Scientist: The target is a universal stress protein from Nocardioides.

Target sequence: MTTLAVDAEARDLAGAEHLVHRLDEVLGAAQPDDAYVISTHVVRKPTARLVAVLDWPGGPAVEELTALLADRLPDAYVTTDSPAIAEAAARTAGRLARYPGRTRIETVTTVAAVEADSIVDAVQGLAGIDLEPGDTLDLTGFARPVWREGRCVLLVQRAVSGLVPFEMRHQIPCCSDH

Starting binder: DDKELKSIIESFKSGDYKKTSKKLFKAMDKGPLSVIASGYGVDKKNLTVEQMKELVKEIEKYLKS

Predicted structure:
């Protein structure tokens, strides 16, 4: 069982997504979502930042993976001792960027299909709004569920256009233009 | 720093959502709120009351950490 924290001092969503992308490239798995889970976590001390947690049950030994990441990501701090690891293990918080079923649900889909085809335990509406299994969602290319109270939850909300995810992709590319 | 985050929580609990939105927008340029919002995937502009409520929960969690 291999779990590591990778801290590259990410300070915003674009930085966190960039770190996750770098991890995929270094690890080289043909099907990353089938191999490992990557979540991102807010760590307060010494300075507020986003830390990635890599959980790879069938992966290399922790020492081997640490050495690889230290070599390929020299700007990152790799550790087995971080509050992010405890948070991920308890599933109390954290935002999932790589997870089982991600590519299957990153399309135009339904509430029922998200729950059936991925690790997502529940699609939940903000303010407890009622959802129907057939309600449609456009998750094309971007679905980021969260750990909440031991469950994997995709948060959604009712908007004028219909049911939309709480977190949407469109802001990350805009930030990178500057 | 903690003072600014606590002020946001107090403003939200008082029901002054316009003030809360302004405080969130102002605070997201620098400091821990930017990180908190990013860790939750929230766009700092045009927040609904429901989005503000969820972000306030994350601020409260952060202050306890």
């Amino acid at each position: 069982m291999t779990t590591l924290a990778v801290d590259a001092e990410a300070r915003d969503l674009a930085g966190a997504e960039h770190l996750v992308h770098r991890l995929d490239e270094v690890l080289g798995a043909a099907q990353p979502d089938d191999a490992y889970v990557i979540s991102t976590h807010v760590v307060r001390k010494p300075t507020a930042r986003l830390v990635a947690v890599l959980d790879w049950p069938g992966g290399p030994a922790v020492e081997e993976l640490t050495a690889l990441l230290a070599d390929r990501l020299p700007d990152a701090y790799v550790t087995t001792d971080s509050p992010a690891i405890a948070e991920a293990a308890a599933r109390t918080a954290g935002r999932l960027a790589r997870y089982p079923g991600r590519t299957r649900i990153e399309t135009v889909t339904t509430v029922a299909a998200v729950e059936a085809d991925s690790i997502v335990d529940a699609v939940q509406g903000l303010a407890g709004i009622d959802l129907e299994p057939g309600d449609t969602l456009d998750l094309t290319g971007f679905a980021r569920p969260v750990w909440r109270e031991g469950r994997c939850v995709l948060l959604v909300q009712r908007a004028v256009s219909g049911l939309v995810p709480f977190e949407m992709r469109h802001q990350i590319p805009c930030c990178s233009d500057h | 720093d903690d003072k600014e985050l606590k002020s946001i929580i107090e403003s939200f609990k008082s029901g002054d959502y316009k003030k809360t939105s302004k405080k969130l927008f102002k605070a997201m340029d620098k400091g821990p709120l930017s990180v908190i919002a990013s860790g939750y995937g929230v766009d700092k502009k045009n927040l609904t009351v429901e989005q503000m409520k969820e972000l306030v929960k994350e601020i409260e969690k952060y202050l306890k950490s």

Nothing here is measured; all structures and effects on binding are a model's predictions.

The first trial is G39N, in the binder's third helix, where glycine only grazes target Val42, Leu50 and Arg95. True or false: it strengthens predicted binding.

Colleague: True, predicted binding improves, and this variant becomes the template for further mutations. Asn39 rests against target Arg95, probably filling space that glycine leaves empty.

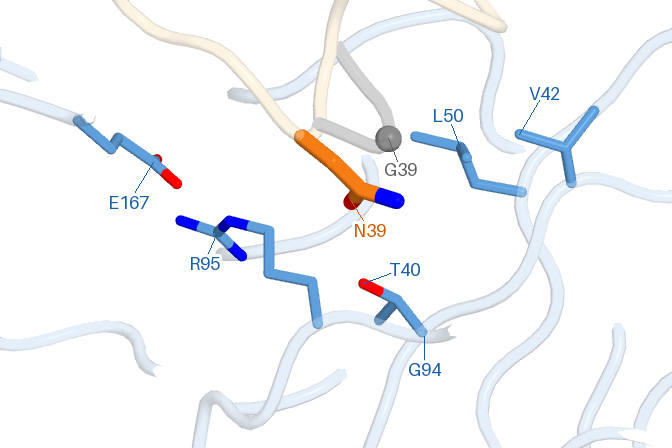
G39N near target Thr40, Leu50 and Arg95, with the old residue gray, the new orange and the target's residues blue. Only one of the repeated predictions is pictured each time, with dashes for its possible hydrogen bonds; the text follows the consensus of the predictions, so the two can differ.

Scientist: Binder Gln51, in the fourth helix, lies against target Phe166. Which way does Q51V move binding?

Colleague: Upward, in the prediction, so it joins the template. Valine meets the same ring, which may prefer a hydrocarbon surface to an amide.

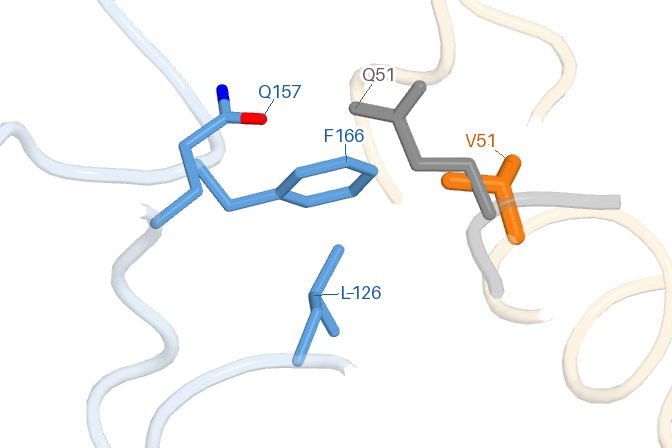
Q51V with target Leu126, Gln157 and Phe166.

Scientist: Binder Asp2, in the first helix, forms a salt bridge with target Arg44. Would D2P hurt the grip?

Colleague: No, binding is expected to hold steady, and the template stays. Proline hardly reaches that arginine, suggesting the bridge adds little.

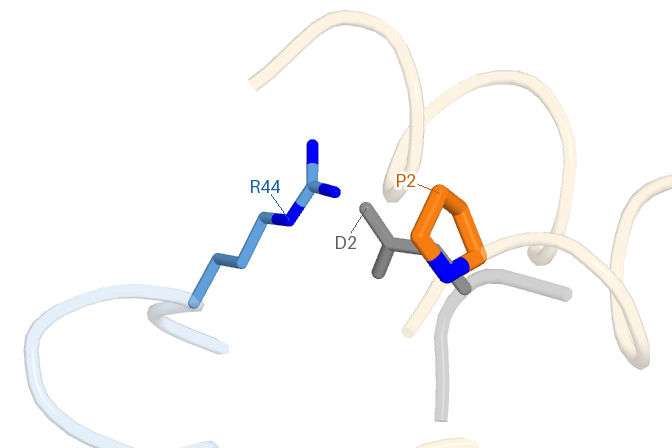
D2P with target Arg44.

Scientist: Binder Ile36, in the third helix, leans on target Val42. Would I36A bind less well than the template?

Colleague: Yes, far less well by prediction, so isoleucine stays. The variant cannot be placed reliably on the target. Alanine is probably too short to preserve that hydrophobic contact.

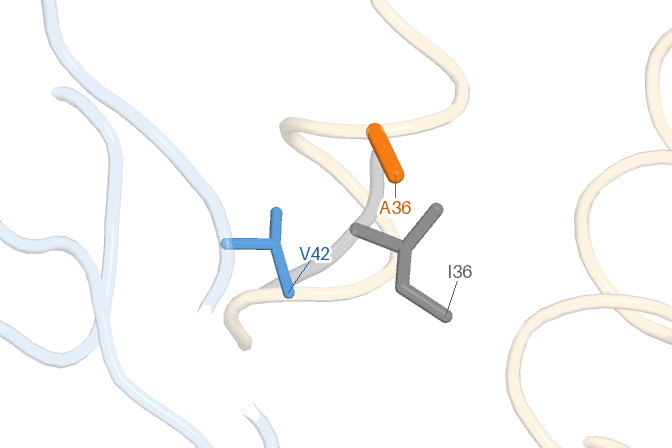
I36A with target Val42.

Scientist: Binder Leu63, late in the fourth helix, hydrogen-bonds through its backbone to target Arg44. Is L63Y a stronger binder than the template?

Colleague: No, it is predicted to be weaker and is dropped. Tyrosine keeps the backbone bond, so the contacts don't explain the loss.

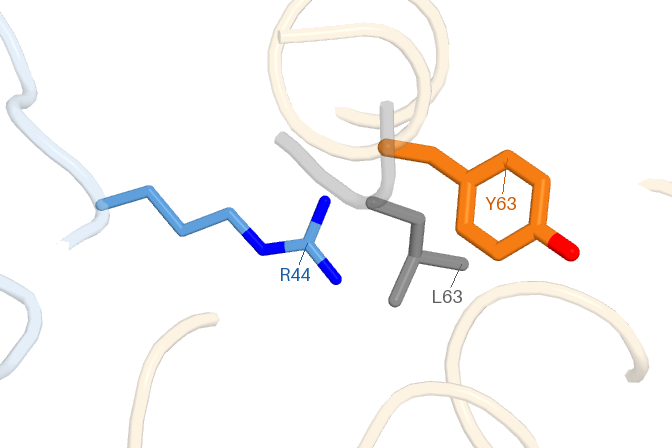
L63Y with target Arg44.

Scientist: In the template, Asn39 hydrogen-bonds to target Thr40 and touches Leu50 and Arg95. Binder Tyr62 nestles against target Val42, Arg44 and Ala48. True or false: N39D/Y62R strengthens binding.

Colleague: False; predicted binding gets far weaker, and neither is kept. No dependable bound arrangement emerges. Partly burying either new charge could be costly, but their effects can't be separated.

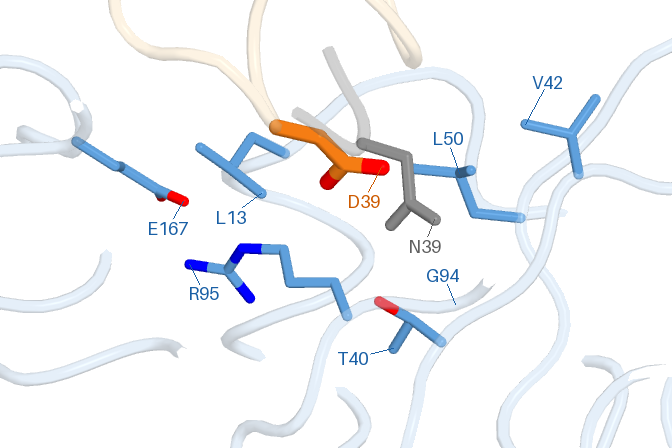
N39D, overlaid on the template's pose, with target Thr40, Leu50, Arg95 and Glu167.

Scientist: Binder Lys64, at the fourth helix's end, only brushes target Arg44. In which direction does K64Y shift binding, if any?

Colleague: Downward: modelled binding deteriorates, so lysine stays. Tyrosine finds no lasting partner, and binder Val35 loses touch with target Arg11, though neither clearly accounts for the decline.

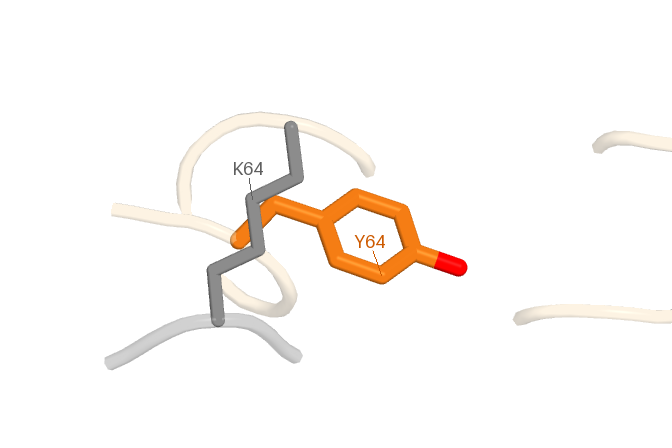
K64Y, with no target residue near enough to draw.

Scientist: Binder Ser34, in the third helix, has no consistent contact, while Asn39 bonds to target Thr40. Would S34D/N39E hurt the grip?

Colleague: Yes, it is predicted to weaken binding greatly, and both are dropped. Asp34 sits near target Asp12, while Glu39 trades the bonds to target Thr40 for one to the Gly94 backbone. Charge repulsion and lost bonds may both contribute.

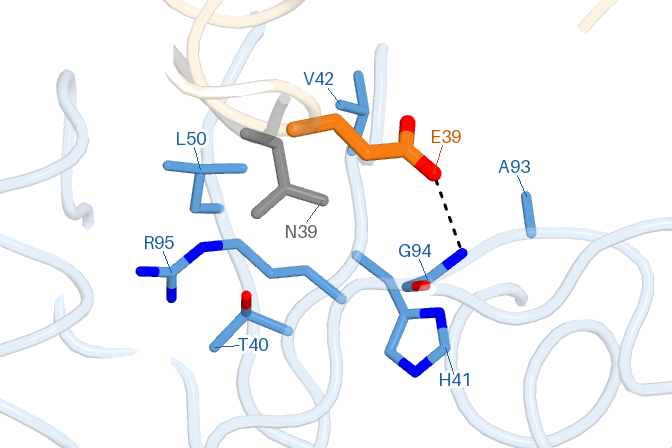
N39E with target Thr40, Gly94 and Arg95.

Scientist: Binder Asp2 pairs with target Arg44, and Ser38, in the third helix, lies against target loop residues Asp12 and Leu13. Would D2L/S38T bind less well?

Colleague: Yes, computed binding is much poorer, so the template stands. The salt bridge goes, while Thr38 keeps serine's neighbours. Since D2P loses that bridge harmlessly, threonine's branching may be the problem, but it isn't tested alone.

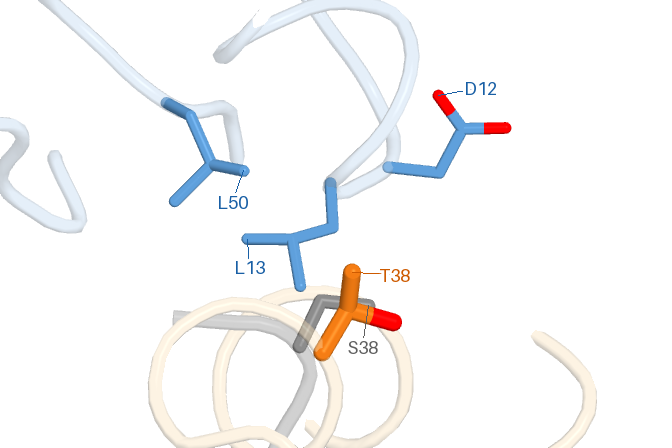
S38T with target Asp12, Leu13 and Leu50.

Scientist: Binder Tyr62, in the fourth helix, covers target Val42, Arg44 and Ala48. Is Y62W a stronger binder?

Colleague: No, weaker in the model, so it isn't kept. Of those three, tryptophan touches only Arg44; its larger ring may fit poorly.

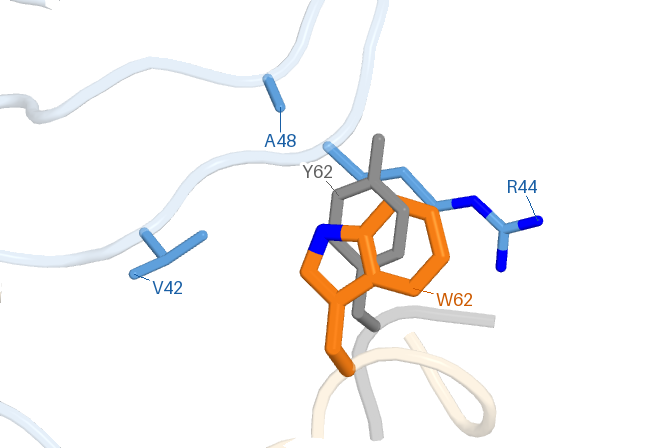
Y62W with target Val42, Arg44 and Ala48.

Scientist: Back to binder Ser34, which lacks a regular partner. True or false: S34K strengthens binding.

Colleague: True, predicted binding improves, and Lys34 enters the template. It just skims target Arg11 and Asp12, so the benefit may be a loose attraction to the aspartate. Binder Glu50 also gains contact with target Leu126.

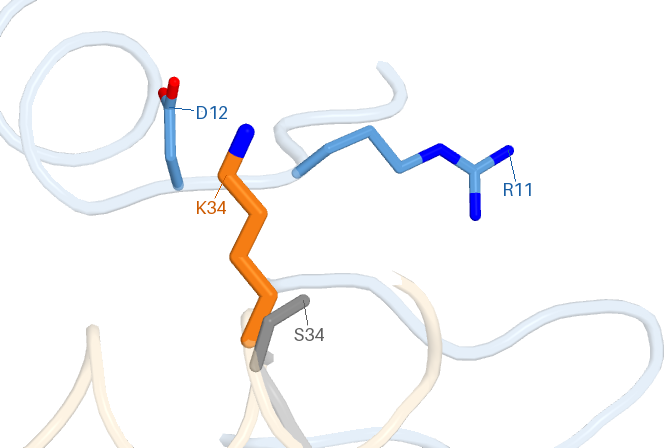
S34K with target Arg11 and Asp12.

Scientist: On this template, Tyr62 still lies across target Val42, Arg44 and Ala48. Which way does Y62W move binding now?

Colleague: Sharply downward, by prediction, so tyrosine stays. Tryptophan keeps all three contacts and adds a backbone bond to target Arg44, while binder Glu50 loses target Leu126. That hardly explains so large a drop.

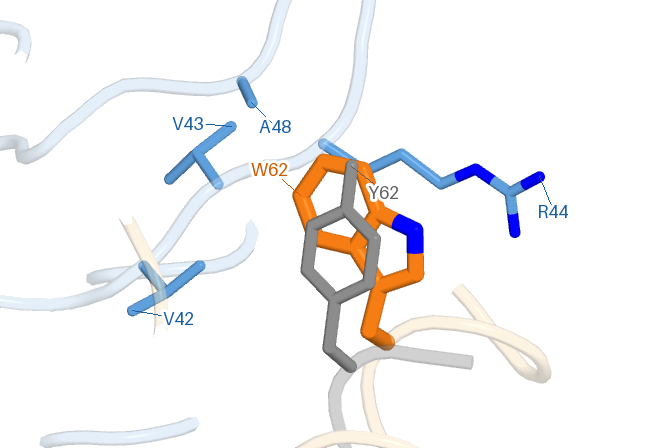
Y62W with target Val42, Val43, Arg44 and Ala48.

Scientist: Binder Ser38 touches target Asp12 and Leu13, bonding to the latter's backbone. Binder Lys57 sits near the similarly charged target Arg148. Would S38D/K57Y hurt the grip?

Colleague: No, modelled binding holds steady, and neither is adopted. Asp38 preserves serine's contacts, and Tyr57 removes the like-charge pairing without finding a partner. Both could be neutral, or their effects could cancel.

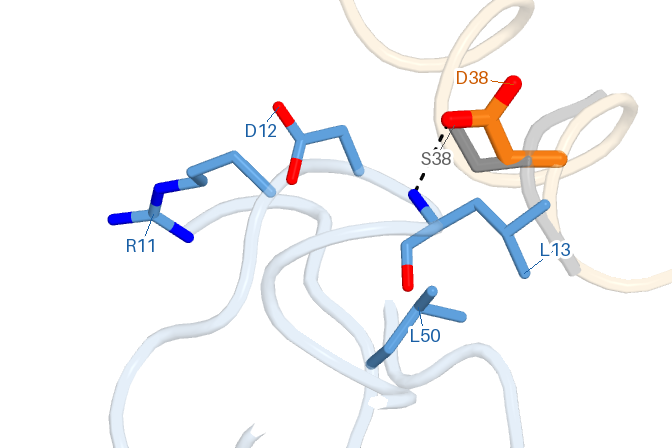
S38D with target Arg11, Asp12, Leu13 and Leu50.

Scientist: Binder Val51 rests on target Phe166. Would V51K bind less well?

Colleague: No, it is expected to bind about as well; valine stays. Lysine touches the same ring, perhaps using its long hydrocarbon stem in place of valine's methyl groups.

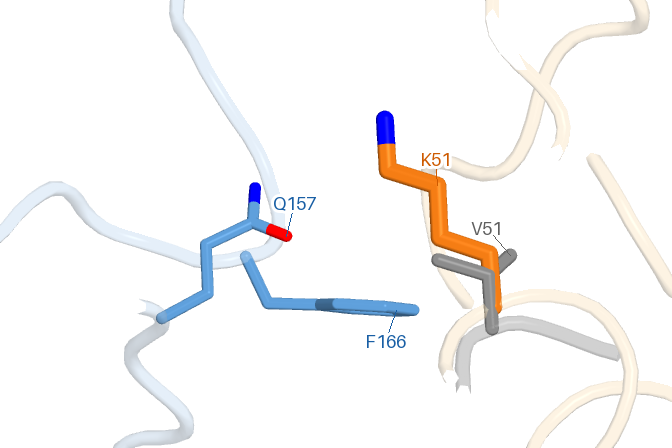
V51K with target Gln157 and Phe166.

Scientist: Binder Glu50, early in the fourth helix, meets target loop residues Leu126 and Ala127. Is E50L a stronger binder?

Colleague: No, equivalent in the prediction, so the template is unchanged. Leucine retains only the target Ala127 contact, and glutamate's charge seems dispensable.

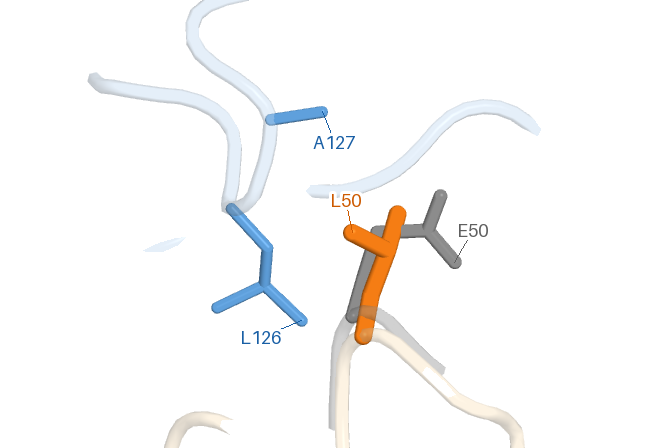
E50L with target Leu126 and Ala127.

Scientist: Binder Lys61 hydrogen-bonds to the backbone of target Thr92, and neighbouring Tyr62 covers target Val42, Arg44 and Ala48. True or false: K61N/Y62E strengthens binding.

Colleague: False; computed binding gets far weaker, and both are discarded. Asn61 loses the hydrogen bond, while Glu62 gives up much of the ring's packing and approaches the negative target Glu87. Either mutation could be responsible.

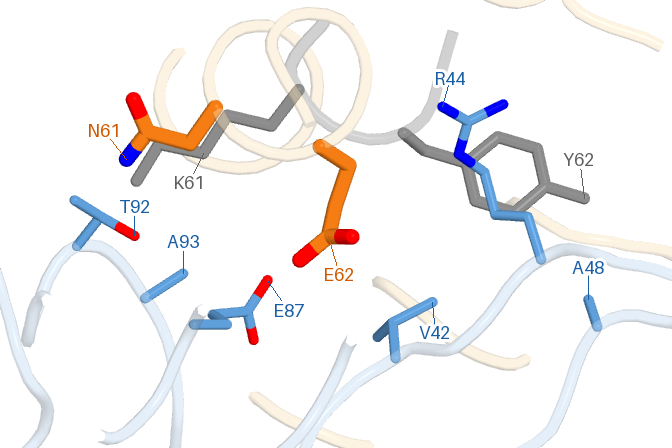
K61N/Y62E with target Val42, Arg44, Ala48, Glu87 and Thr92.

Scientist: Binder Asn39 bonds to target Thr40 amid Val42, Leu50 and Arg95, while binder Glu50 touches target Leu126 and Ala127. In which direction does N39H/E50P take binding?

Colleague: Upward: predicted binding improves, and both are kept. His39 retains asparagine's contacts, reaches target His41 and bonds through its own backbone to target Arg95. Pro50 keeps glutamate's neighbours. Histidine may fill the site more fully, and proline may steady the helix's start, but neither can be credited alone.

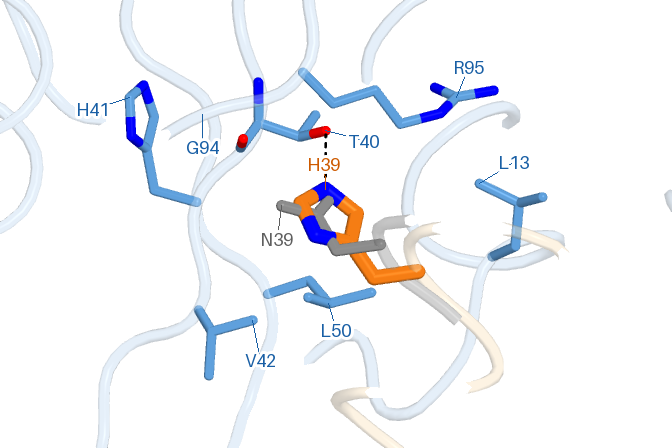
N39H with target Thr40, His41, Val42, Leu50 and Arg95.

Scientist: Which design comes out best overall?

Colleague: The one carrying S34K/G39H/E50P/Q51V, predicted to bind far better than the start, with a confidently modelled interface.

Its sequence: DDKELKSIIESFKSGDYKKTSKKLFKAMDKGPLKVIASHYGVDKKNLTVPVMKELVKEIEKYLKS

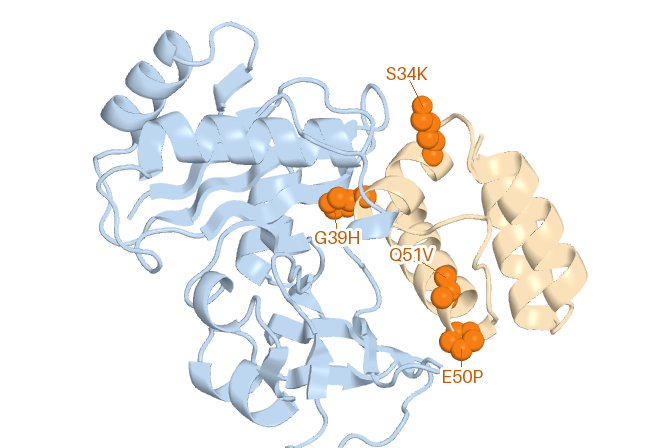
The final complex, with the target pale blue, the binder pale orange and side chains that differ from the start as orange spheres.

Scientist: So what does this target want from a binder?

Colleague: On the binder's third helix, the predictions favor hydrophobic side chains at 35 and 36: valine against target Ala48 and Leu50, and isoleucine against target Val42. Position 39 does best with histidine or asparagine, which can both pack and hydrogen-bond at target Thr40. Lysine suits 34, near target Asp12, and serine at 38 reaches the target Leu13 backbone.

On the fourth helix, they favor tyrosine at 62 over target Val42, Arg44 and Ala48, and some hydrocarbon surface at 51 against target Phe166, while position 50 is permissive. Binder Glu54 forms a salt bridge with target Arg148 and binder Lys61 bonds to target Thr92, though no trial isolates either.

The predictions argue against shrinking binder Ile36, enlarging Tyr62 to tryptophan, or putting tyrosine at 63 or 64. Acids at 34 or 39, a charge at 62 and threonine at 38 also look unfavorable, but that evidence comes only from paired mutations.